# Designing a minibinder against a Mycoplasmatota HTH HARE-type domain protein

The target is an HTH HARE-type domain-containing protein from Mycoplasmatota.

Target sequence: MKTMLDLAIEFLSENKDQDYEFDQIFNHVEENLKSSWEANFVSDRNNYEQVRTKKLGELYRLLTVDGSFIRTHEGLWQLNQQKFN

Starting minibinder: EEEEEEEEEEEEEEEDEEDDEKLAKSIIKAGDSDLESVREGKKEGKLSEKARKIRKSFLRKIREAFYENYGEHFPDLVKQFDRIAEEYEKILQ

Modelled complex:
């Protein structure tokens, strides 16, 4: 099963010369992991929106802390091509 | 020593809070990095109106998520993040 990190890299890799908004990356991640989140994290104590909100923060951390990603001055995201050498 | 409580009392919630605290602190560090990025963009004259809109929308989403995720158990961390967000918003005006 693919992780959030795997999916973010995969999404950005398909068009390395394009910059994407955070929402575009998150939507891709969500589309691929929604069933997993529902199966593993949604419960009587945590509805889907609460789980989704937690995952949104986790993606932000990954994009900013992991060296695989660069934020442009516009606030868009792209892969750090030099970190894959 | 309070280690030997009943079996039905689980430490799982406390470990979850430690993981949450680590994640929240990492997001605060991400916010600091973001703030530096927007400061550089403004300094270089690259903070366009489109860039301001993108960053404002993003900041709003992250502030709401941070408050929802951490406001109950980590209000001090929410205050730290809010200070970063306020500096960020001043730049985006």
């Amino acid at each position: 099963m693919k992780t959030m990190l795997d999916l973010a890299i995969e999404f950005l890799s398909e068009n390395k010369d394009q910059d994407y908004e955070f929402d575009q990356i998150f939507n891709h991640v969500e589309e691929n992991l929604k069933s997993s989140w529902e199966a593993n994290f949604v419960s009587d104590r945590n509805n889907y929106e609460q789980v989704r909100t937690k995952k949104l923060g986790e993606l932000y951390r990954l994009l900013t802390v992991d060296g695989s990603f660069i934020r442009t001055h516009e606030g868009l995201w792209q892969l750090n091509q030099q970190k894959f050498n | 020593e309070e280690e030997e409580e009943e079996e039905e009392e689980e430490e799982e919630e406390e470990e979850d809070e430690e993981d949450d605290e680590k994640l929240a602190k990492s997001i605060i560090k991400a916010g600091d990095s973001d703030l530096e990025s927007v400061r550089e963009g403004k300094k270089e004259g690259k903070l366009s109106e489109k860039a301001r809109k993108i960053r404002k929308s993003f900041l709003r989403k992250i502030r709401e998520a941070f408050y929802e995720n951490y406001g109950e158990h980590f209000p001090d961390l929410v205050k730290q993040f809010d200070r970063i967000a306020e500096e960020y918003e001043k730049i985006l005006q």

Every structure here, and every rise, fall or tie in affinity, is a computational estimate rather than a measurement.

## Round 1: G41Y

Binder G41, in helix 2, has no lasting contact with the target. Is G41Y expected to enhance affinity or reduce it?

It is expected to do neither. The tyrosine rests against target H73, while binder D34 loses its close fit with target R71. The gain and loss may offset each other, and the starting sequence remains the working design.

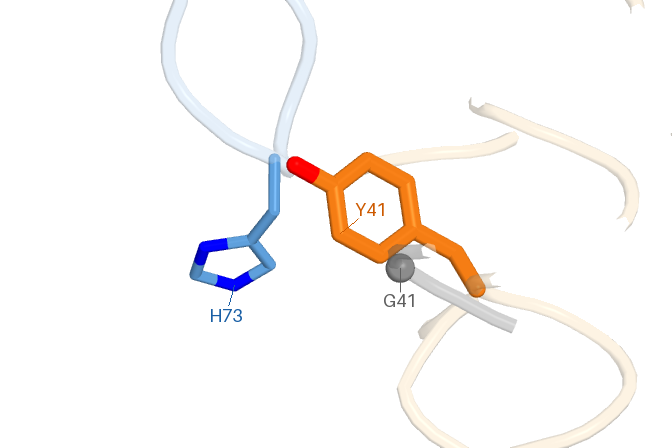
G41Y beside target H73, with the old residue in gray, the new one in orange and the target in blue. Throughout, dashed lines are the polar contacts of just the one model drawn; a bond that most other predictions lack is treated as absent in the text.

## Round 2: S37Q/I62Y/A65L

Binder S37, in helix 2, grazes target R71. In helix 3, I62 leans on target Y60, and A65 brushes target T53 and L56. Is S37Q/I62Y/A65L a gain-of-affinity change?

No, it reduces predicted affinity and is dropped. Q37 hydrogen-bonds to the target backbone at R71, Y62 does so at L56 and G57, and L65 meets target T53. Binder K61, however, no longer lies snugly against target D23. Three larger side chains may crowd the interface, though none can be blamed individually.

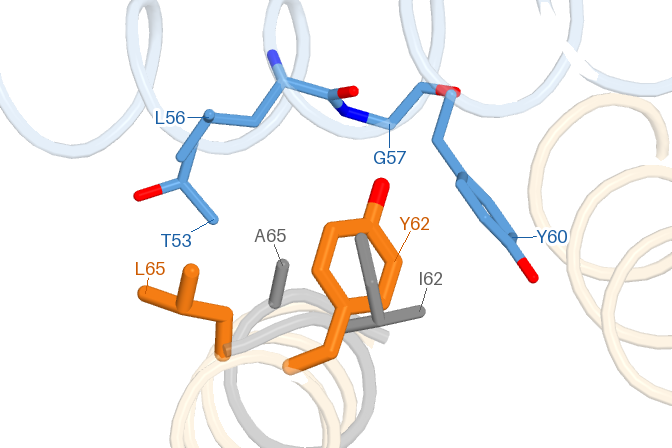
I62Y and A65L with target T53, L56, G57 and Y60.

## Round 3: G31I/I54W/N69I

Binder G31, in helix 2, only skims target Y60. In helix 3, I54 sits against target G75 and L76, while N69 touches target T53 and K54 and hydrogen-bonds to the T53 backbone. Does G31I/I54W/N69I make the binder bind better?

No, it is predicted to bind far worse and is discarded. No reliable complex emerges, so there are no new contacts to read. Tryptophan may be too bulky at 54, and isoleucine cannot make asparagine's side-chain hydrogen bond, but the cause is unresolved.

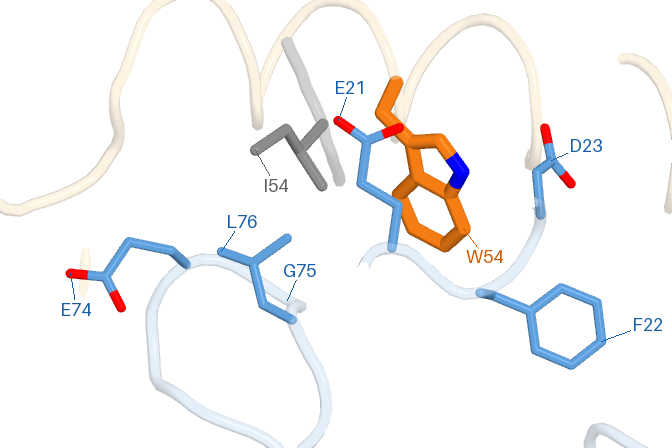
I54W with target E21, F22, D23, E74, G75 and L76.

## Round 4: K61A/I62P/E68V

Along binder helix 3, K61 forms a salt bridge with target D23, I62 contacts target Y60, and E68 lies against target T53. Does K61A/I62P/E68V give a better, worse or equivalent binder?

It gives a far worse one in the model, with no trustworthy binding position, and the working design stays. Proline in mid-helix is a natural suspect because it interrupts backbone hydrogen bonding. Alanine also removes the charge that pairs with target D23.

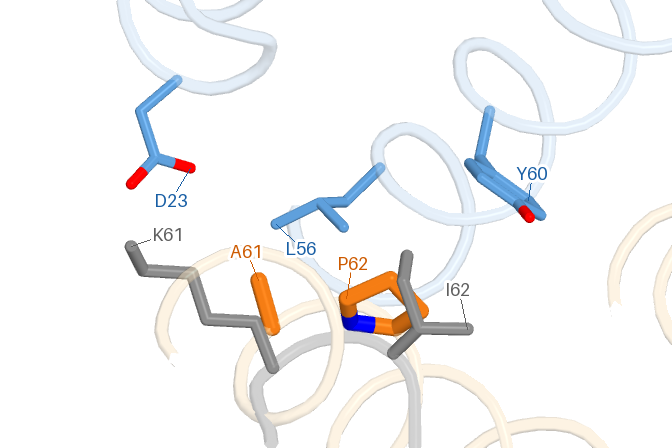
K61A and I62P with target D23, L56 and Y60.

## Round 5: A30V/K61L/N69D

Binder A30, in helix 2, nestles against target Y60 and T64, with a backbone hydrogen bond to Y60. Binder K61 pairs with target D23, and N69 bonds to the target backbone at T53. Is A30V/K61L/N69D expected to enhance or reduce affinity?

It is expected to reduce it sharply and is set aside. The binder finds no dependable placement. Valine may not fit where alanine does, leucine cannot form a salt bridge, and aspartate cannot donate asparagine's hydrogen bond. Any of these could contribute.

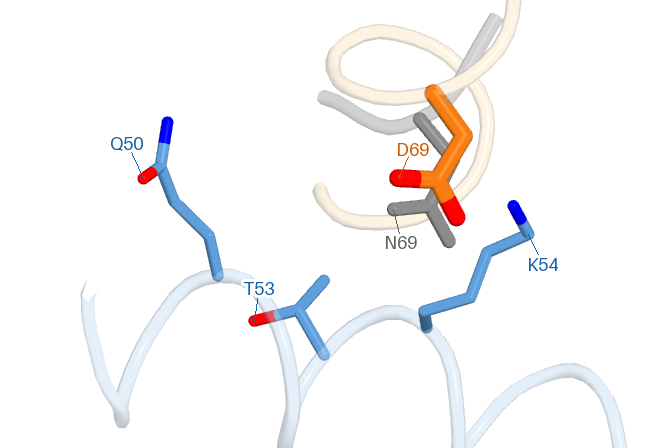
N69D, overlaid on the earlier design's pose, with target Q50, T53 and K54.

## Round 6: I54V/E68K/N69S

In binder helix 3, I54 contacts target G75 and L76, E68 contacts target T53, and N69 meets both T53 and K54. Is I54V/E68K/N69S a gain-of-affinity change?

No, predicted affinity is essentially unchanged, and it is not kept. V54 still reaches target G75, but K68 and S69 only graze the target, and binder A30, D34 and R55 each lose some contact. The N69 hydrogen bond therefore looks dispensable, making its loss alone an unlikely explanation for rounds 3 and 5.

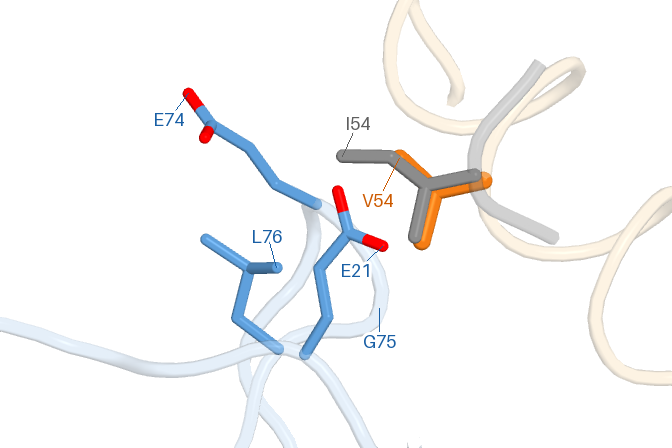
I54V with target E21, E74, G75 and L76.

## Round 7: E13P

Binder E13 lies in a loop and has no regular partner on the target. Does E13P make the binder bind better?

No, predicted binding stays about the same, as does the working design. P13 is equally unengaged, although binder I54 picks up target E21. Proline is probably easier to accommodate in a loop than within a helix.

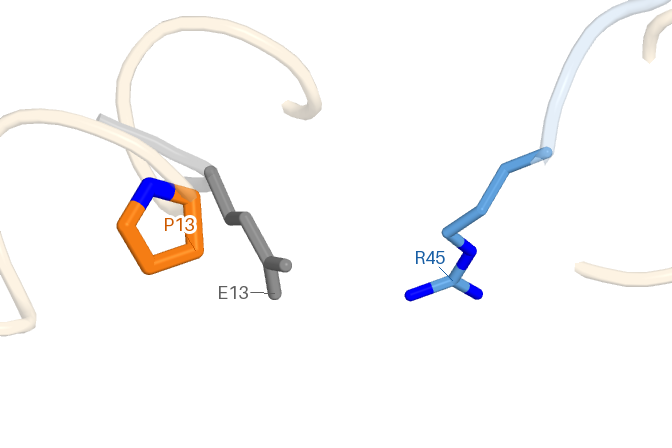
E13P with target R45.

## Round 8: E8L

Binder E8, in helix 1, makes no consistent contact with the target. Does E8L give a better, worse or equivalent binder?

The prediction is an equivalent one, so E8 stays. Leucine does not engage the target either, and a hydrophobic side chain presumably adds little without a surface to bury against.

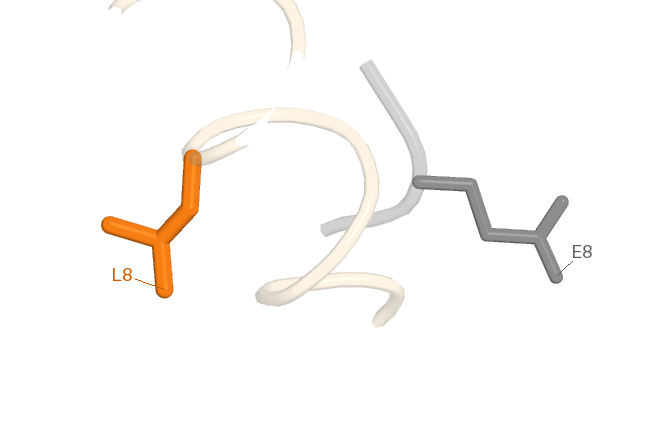
E8L, with the old binder overlaid on the new pose and no target residue near enough to draw.

## Round 9: L23N/I54D/I62F

Binder L23, in helix 2, lies against target E58 and R61. Binder I54 covers target G75 and L76, and I62 meets target Y60. Is L23N/I54D/I62F expected to enhance or reduce affinity?

A large reduction is expected, with no credible complex, and the set is dropped. Aspartate at 54 puts a negative charge on a nonpolar contact near target E21 and E74. Phenylalanine may crowd position 62, as tyrosine may have in round 2. Neither idea is tested separately.

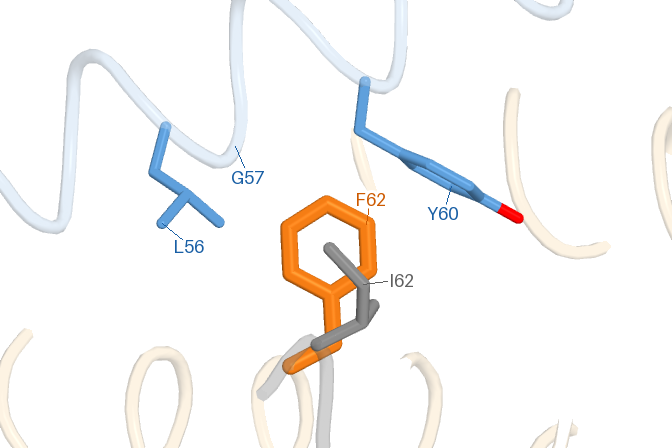
I62F with target L56, G57 and Y60.

## Round 10: R55I

Binder R55, in helix 3, touches target G75 and hydrogen-bonds to the target backbone at T72 and H73. It also sits near the like charge of target R71. Is R55I a gain-of-affinity substitution?

No, computed affinity holds about level, and R55 stays. Isoleucine keeps the G75 contact, while binder D34 settles against target Y60 and I54 against target E21. Relief from charge repulsion may roughly balance the lost hydrogen bonds.

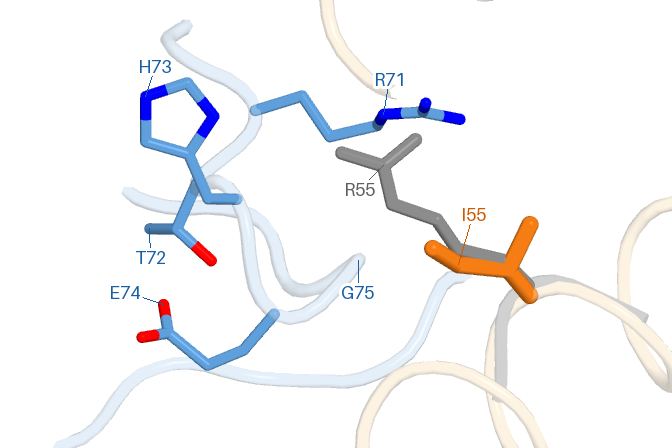
R55I with target R71, T72, H73, E74 and G75.

## Round 11: D34V/A51H/F58L

Binder D34, in helix 2, hydrogen-bonds to target Y60 and forms a salt bridge with target R71. In helix 3, A51 touches target E74, and F58 rests against target F22 and Y60. Does D34V/A51H/F58L make the binder bind better?

No, it is predicted to bind much worse and is not kept. The model cannot place it with any certainty. Valine gives up D34's polar bonds, histidine adds bulk, and leucine removes a ring from an aromatic cluster, so there are several plausible causes.

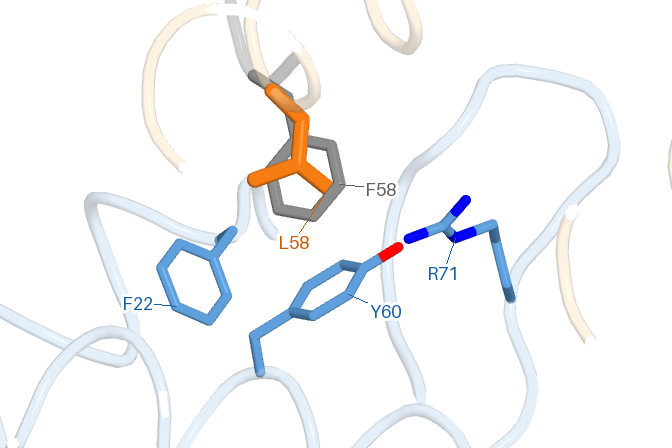
F58L with target F22, Y60 and R71.

## Round 12: E40D/G41R/A51T

Binder E40 and G41, in helix 2, have no lasting target contacts, while A51 sits against target E74. Does E40D/G41R/A51T give a better, worse or equivalent binder?

It gives a worse one by prediction, and the working design stands. D40 remains unengaged, T51 still touches target E74, and binder I54 gains target E21. R41 reaches target H73, but binder K46 loses that contact, and D34 fits less closely against target R71. The arginine may simply displace K46, though its share of the loss is unknown.

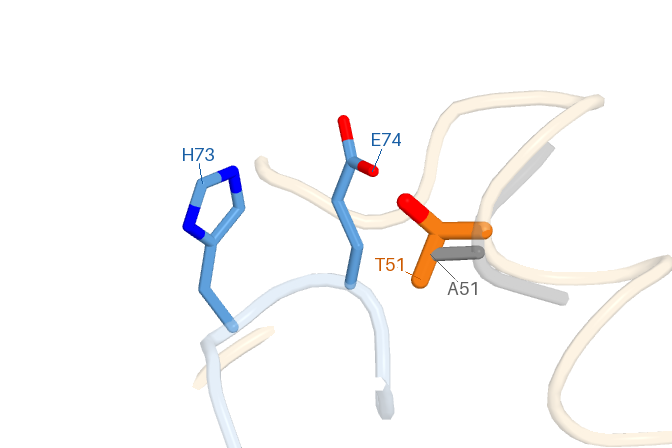
A51T with target H73 and E74.

## Round 13: D34T

Binder D34 links target Y60 and R71 through a hydrogen bond and a salt bridge, respectively. Is D34T expected to enhance or reduce affinity?

It is expected to do neither, so D34 stays. Threonine hydrogen-bonds to both target residues, and the backbone of binder G31 gains a bond to Y60. A small polar side chain apparently can stand in for the charge. The valine of round 11 has a similar shape but lacks the hydroxyl.

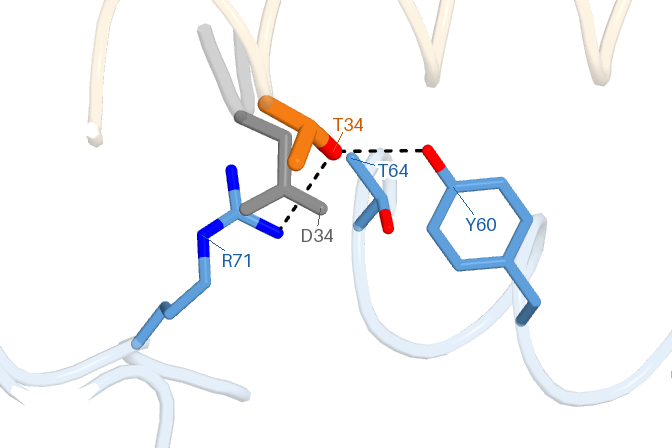
D34T with target Y60, T64 and R71.

## Round 14: L23Q

Binder L23 presses against two charged target residues, E58 and R61. Is L23Q a gain-of-affinity substitution?

Yes, predicted affinity improves, and Q23 enters the working design. Glutamine keeps the contact with target E58, loses the one with R61 and shows no new hydrogen bond, so the contacts do not explain the gain. A long polar side chain may suit these charged surroundings better than leucine. The shorter asparagine of round 9 came with other substitutions and cannot be judged alone.

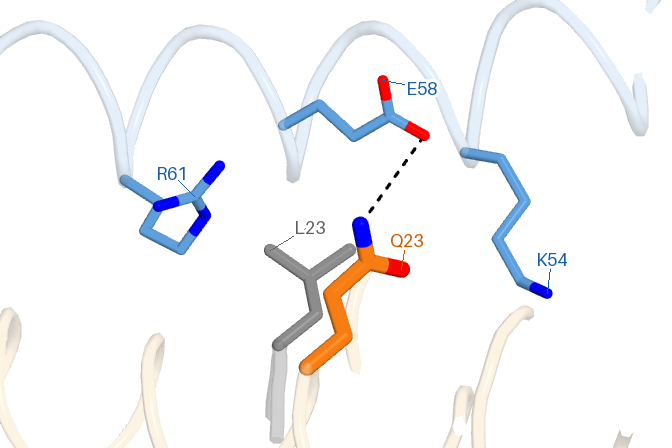
L23Q with target K54, E58 and R61.

## Round 15: E15Y/G31L/R55H

Binder E15 is a loop residue with no regular target partner, and G31 skims target Y60. Binder R55 bonds to the target backbone at T72 and H73, close to the positive charge of R71. Does E15Y/G31L/R55H make the binder bind better?

Yes, predicted binding goes up, and all three substitutions join Q23 in the working design. Y15 stays unengaged, while the L31 backbone hydrogen-bonds to target Y60. H55 bonds to the target backbone at H73 and G75 and lies against E74 and G75. Target R71 fits less closely against binder D34, but gains a contact with binder F58 and a hydrogen bond from Y88 in helix 4.

Histidine, usually uncharged, may remove the repulsion while preserving backbone bonding, whereas isoleucine in round 10 achieves only the first. Still, no substitution here can take the credit alone.

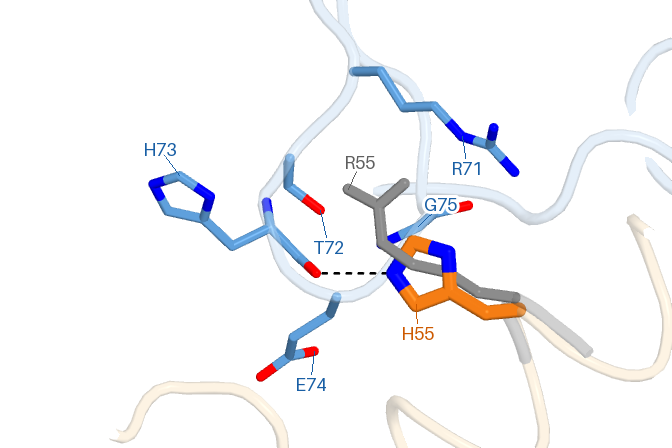
R55H with target R71, T72, H73, E74 and G75.

## Round 16: E12R

Binder E12, in a loop, just brushes target F41. Does E12R give a better, worse or equivalent binder?

The model calls it equivalent, and E12 stays. Arginine finds no lasting target contact, which probably explains why reversing the charge matters so little.

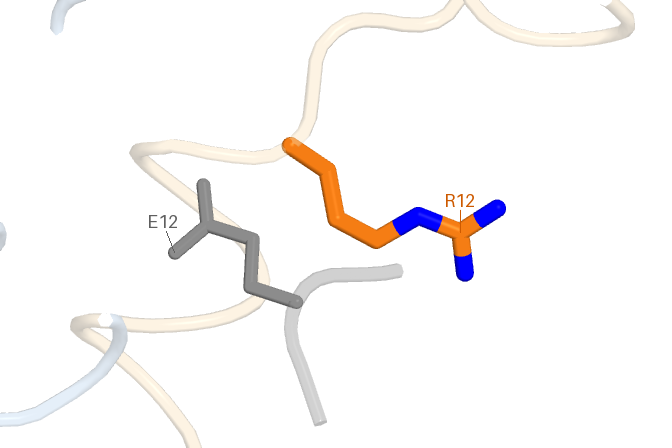
E12R, with the old binder overlaid on the new pose and no target residue near enough to draw.

## Round 17: G41Y

In the current working design, binder G41 lightly touches target H73. Is G41Y expected to enhance or reduce affinity in this setting?

As in round 1, it is expected to do neither and is not kept. Tyrosine lies against target T72 and H73, and binder N69 gains a hydrogen bond to the target backbone at K54. The ring may be too exposed at this edge to contribute much.

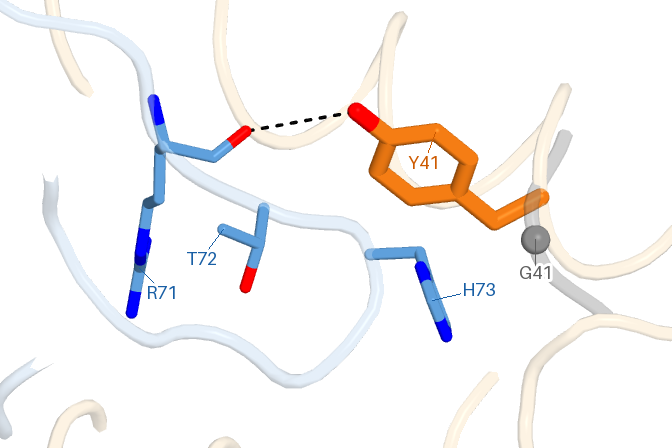
G41Y with target R71, T72 and H73.

## Round 18: E3D

Binder E3, early in helix 1, has no sustained contact with the target. Is E3D a gain-of-affinity substitution?

No, predicted affinity is about the same, and E3 stays. Aspartate keeps the charge and also makes no contact, so the target probably sees little difference.

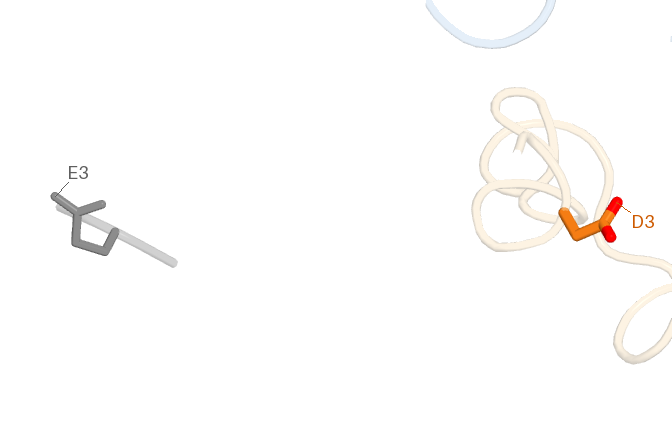
E3D, with the old binder overlaid on the new pose and no target residue near enough to draw.

## Round 19: E10L

Binder E10, also in helix 1, lacks a stable target partner. Does E10L make the binder bind better?

No, modelled binding stays about the same, and the working design is unchanged. Like L8 in round 8, L10 appears to have no target surface to lie against.

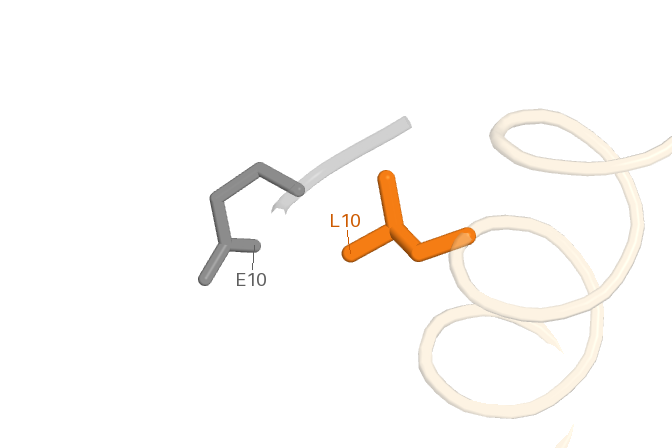
E10L, with the old binder overlaid on the new pose and no target residue near enough to draw.

## What this target wants

The best design carries E15Y/L23Q/G31L/R55H, from rounds 14 and 15. It is predicted to bind far better than the starting sequence, with a confidently modelled interface.

Final sequence: EEEEEEEEEEEEEEYDEEDDEKQAKSIIKALDSDLESVREGKKEGKLSEKARKIHKSFLRKIREAFYENYGEHFPDLVKQFDRIAEEYEKILQ

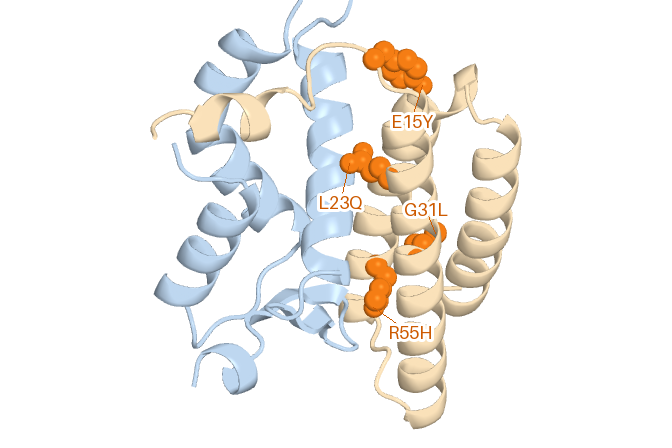
The final complex, with the target in pale blue, the binder in pale orange and the substituted side chains as orange spheres.

The predictions favor an interface built from binder helices 2 and 3 around target Y60. Binder I27, A30, F58 and I62 surround that ring with nonpolar side chains, and F58 also reaches target F22 and R71. The backbone at binder positions 30 and 31 hydrogen-bonds to Y60, as does a small polar side chain at 34, either aspartate or threonine.

Along the target stretch from R71 to L76, the favored arrangement has binder histidine at 55 bonding to the backbone, a small residue at 51, isoleucine or valine at 54, and Y88 bonding to R71. Elsewhere, glutamine is preferred to leucine at binder position 23, the only gain traced to a single substitution. Binder D20 and K61 retain salt bridges to target K54 and D23, respectively.

The predictions argue against sets that put proline or an aromatic ring at binder position 62, tryptophan or aspartate at 54, or larger residues at 30 or 51. The same goes for sets that remove the K61 charge or the F58 ring, although all these warnings come from combined substitutions. Single changes in helix 1 and the following loop bring no predicted benefit, and neither does the extra contact from tyrosine at 41.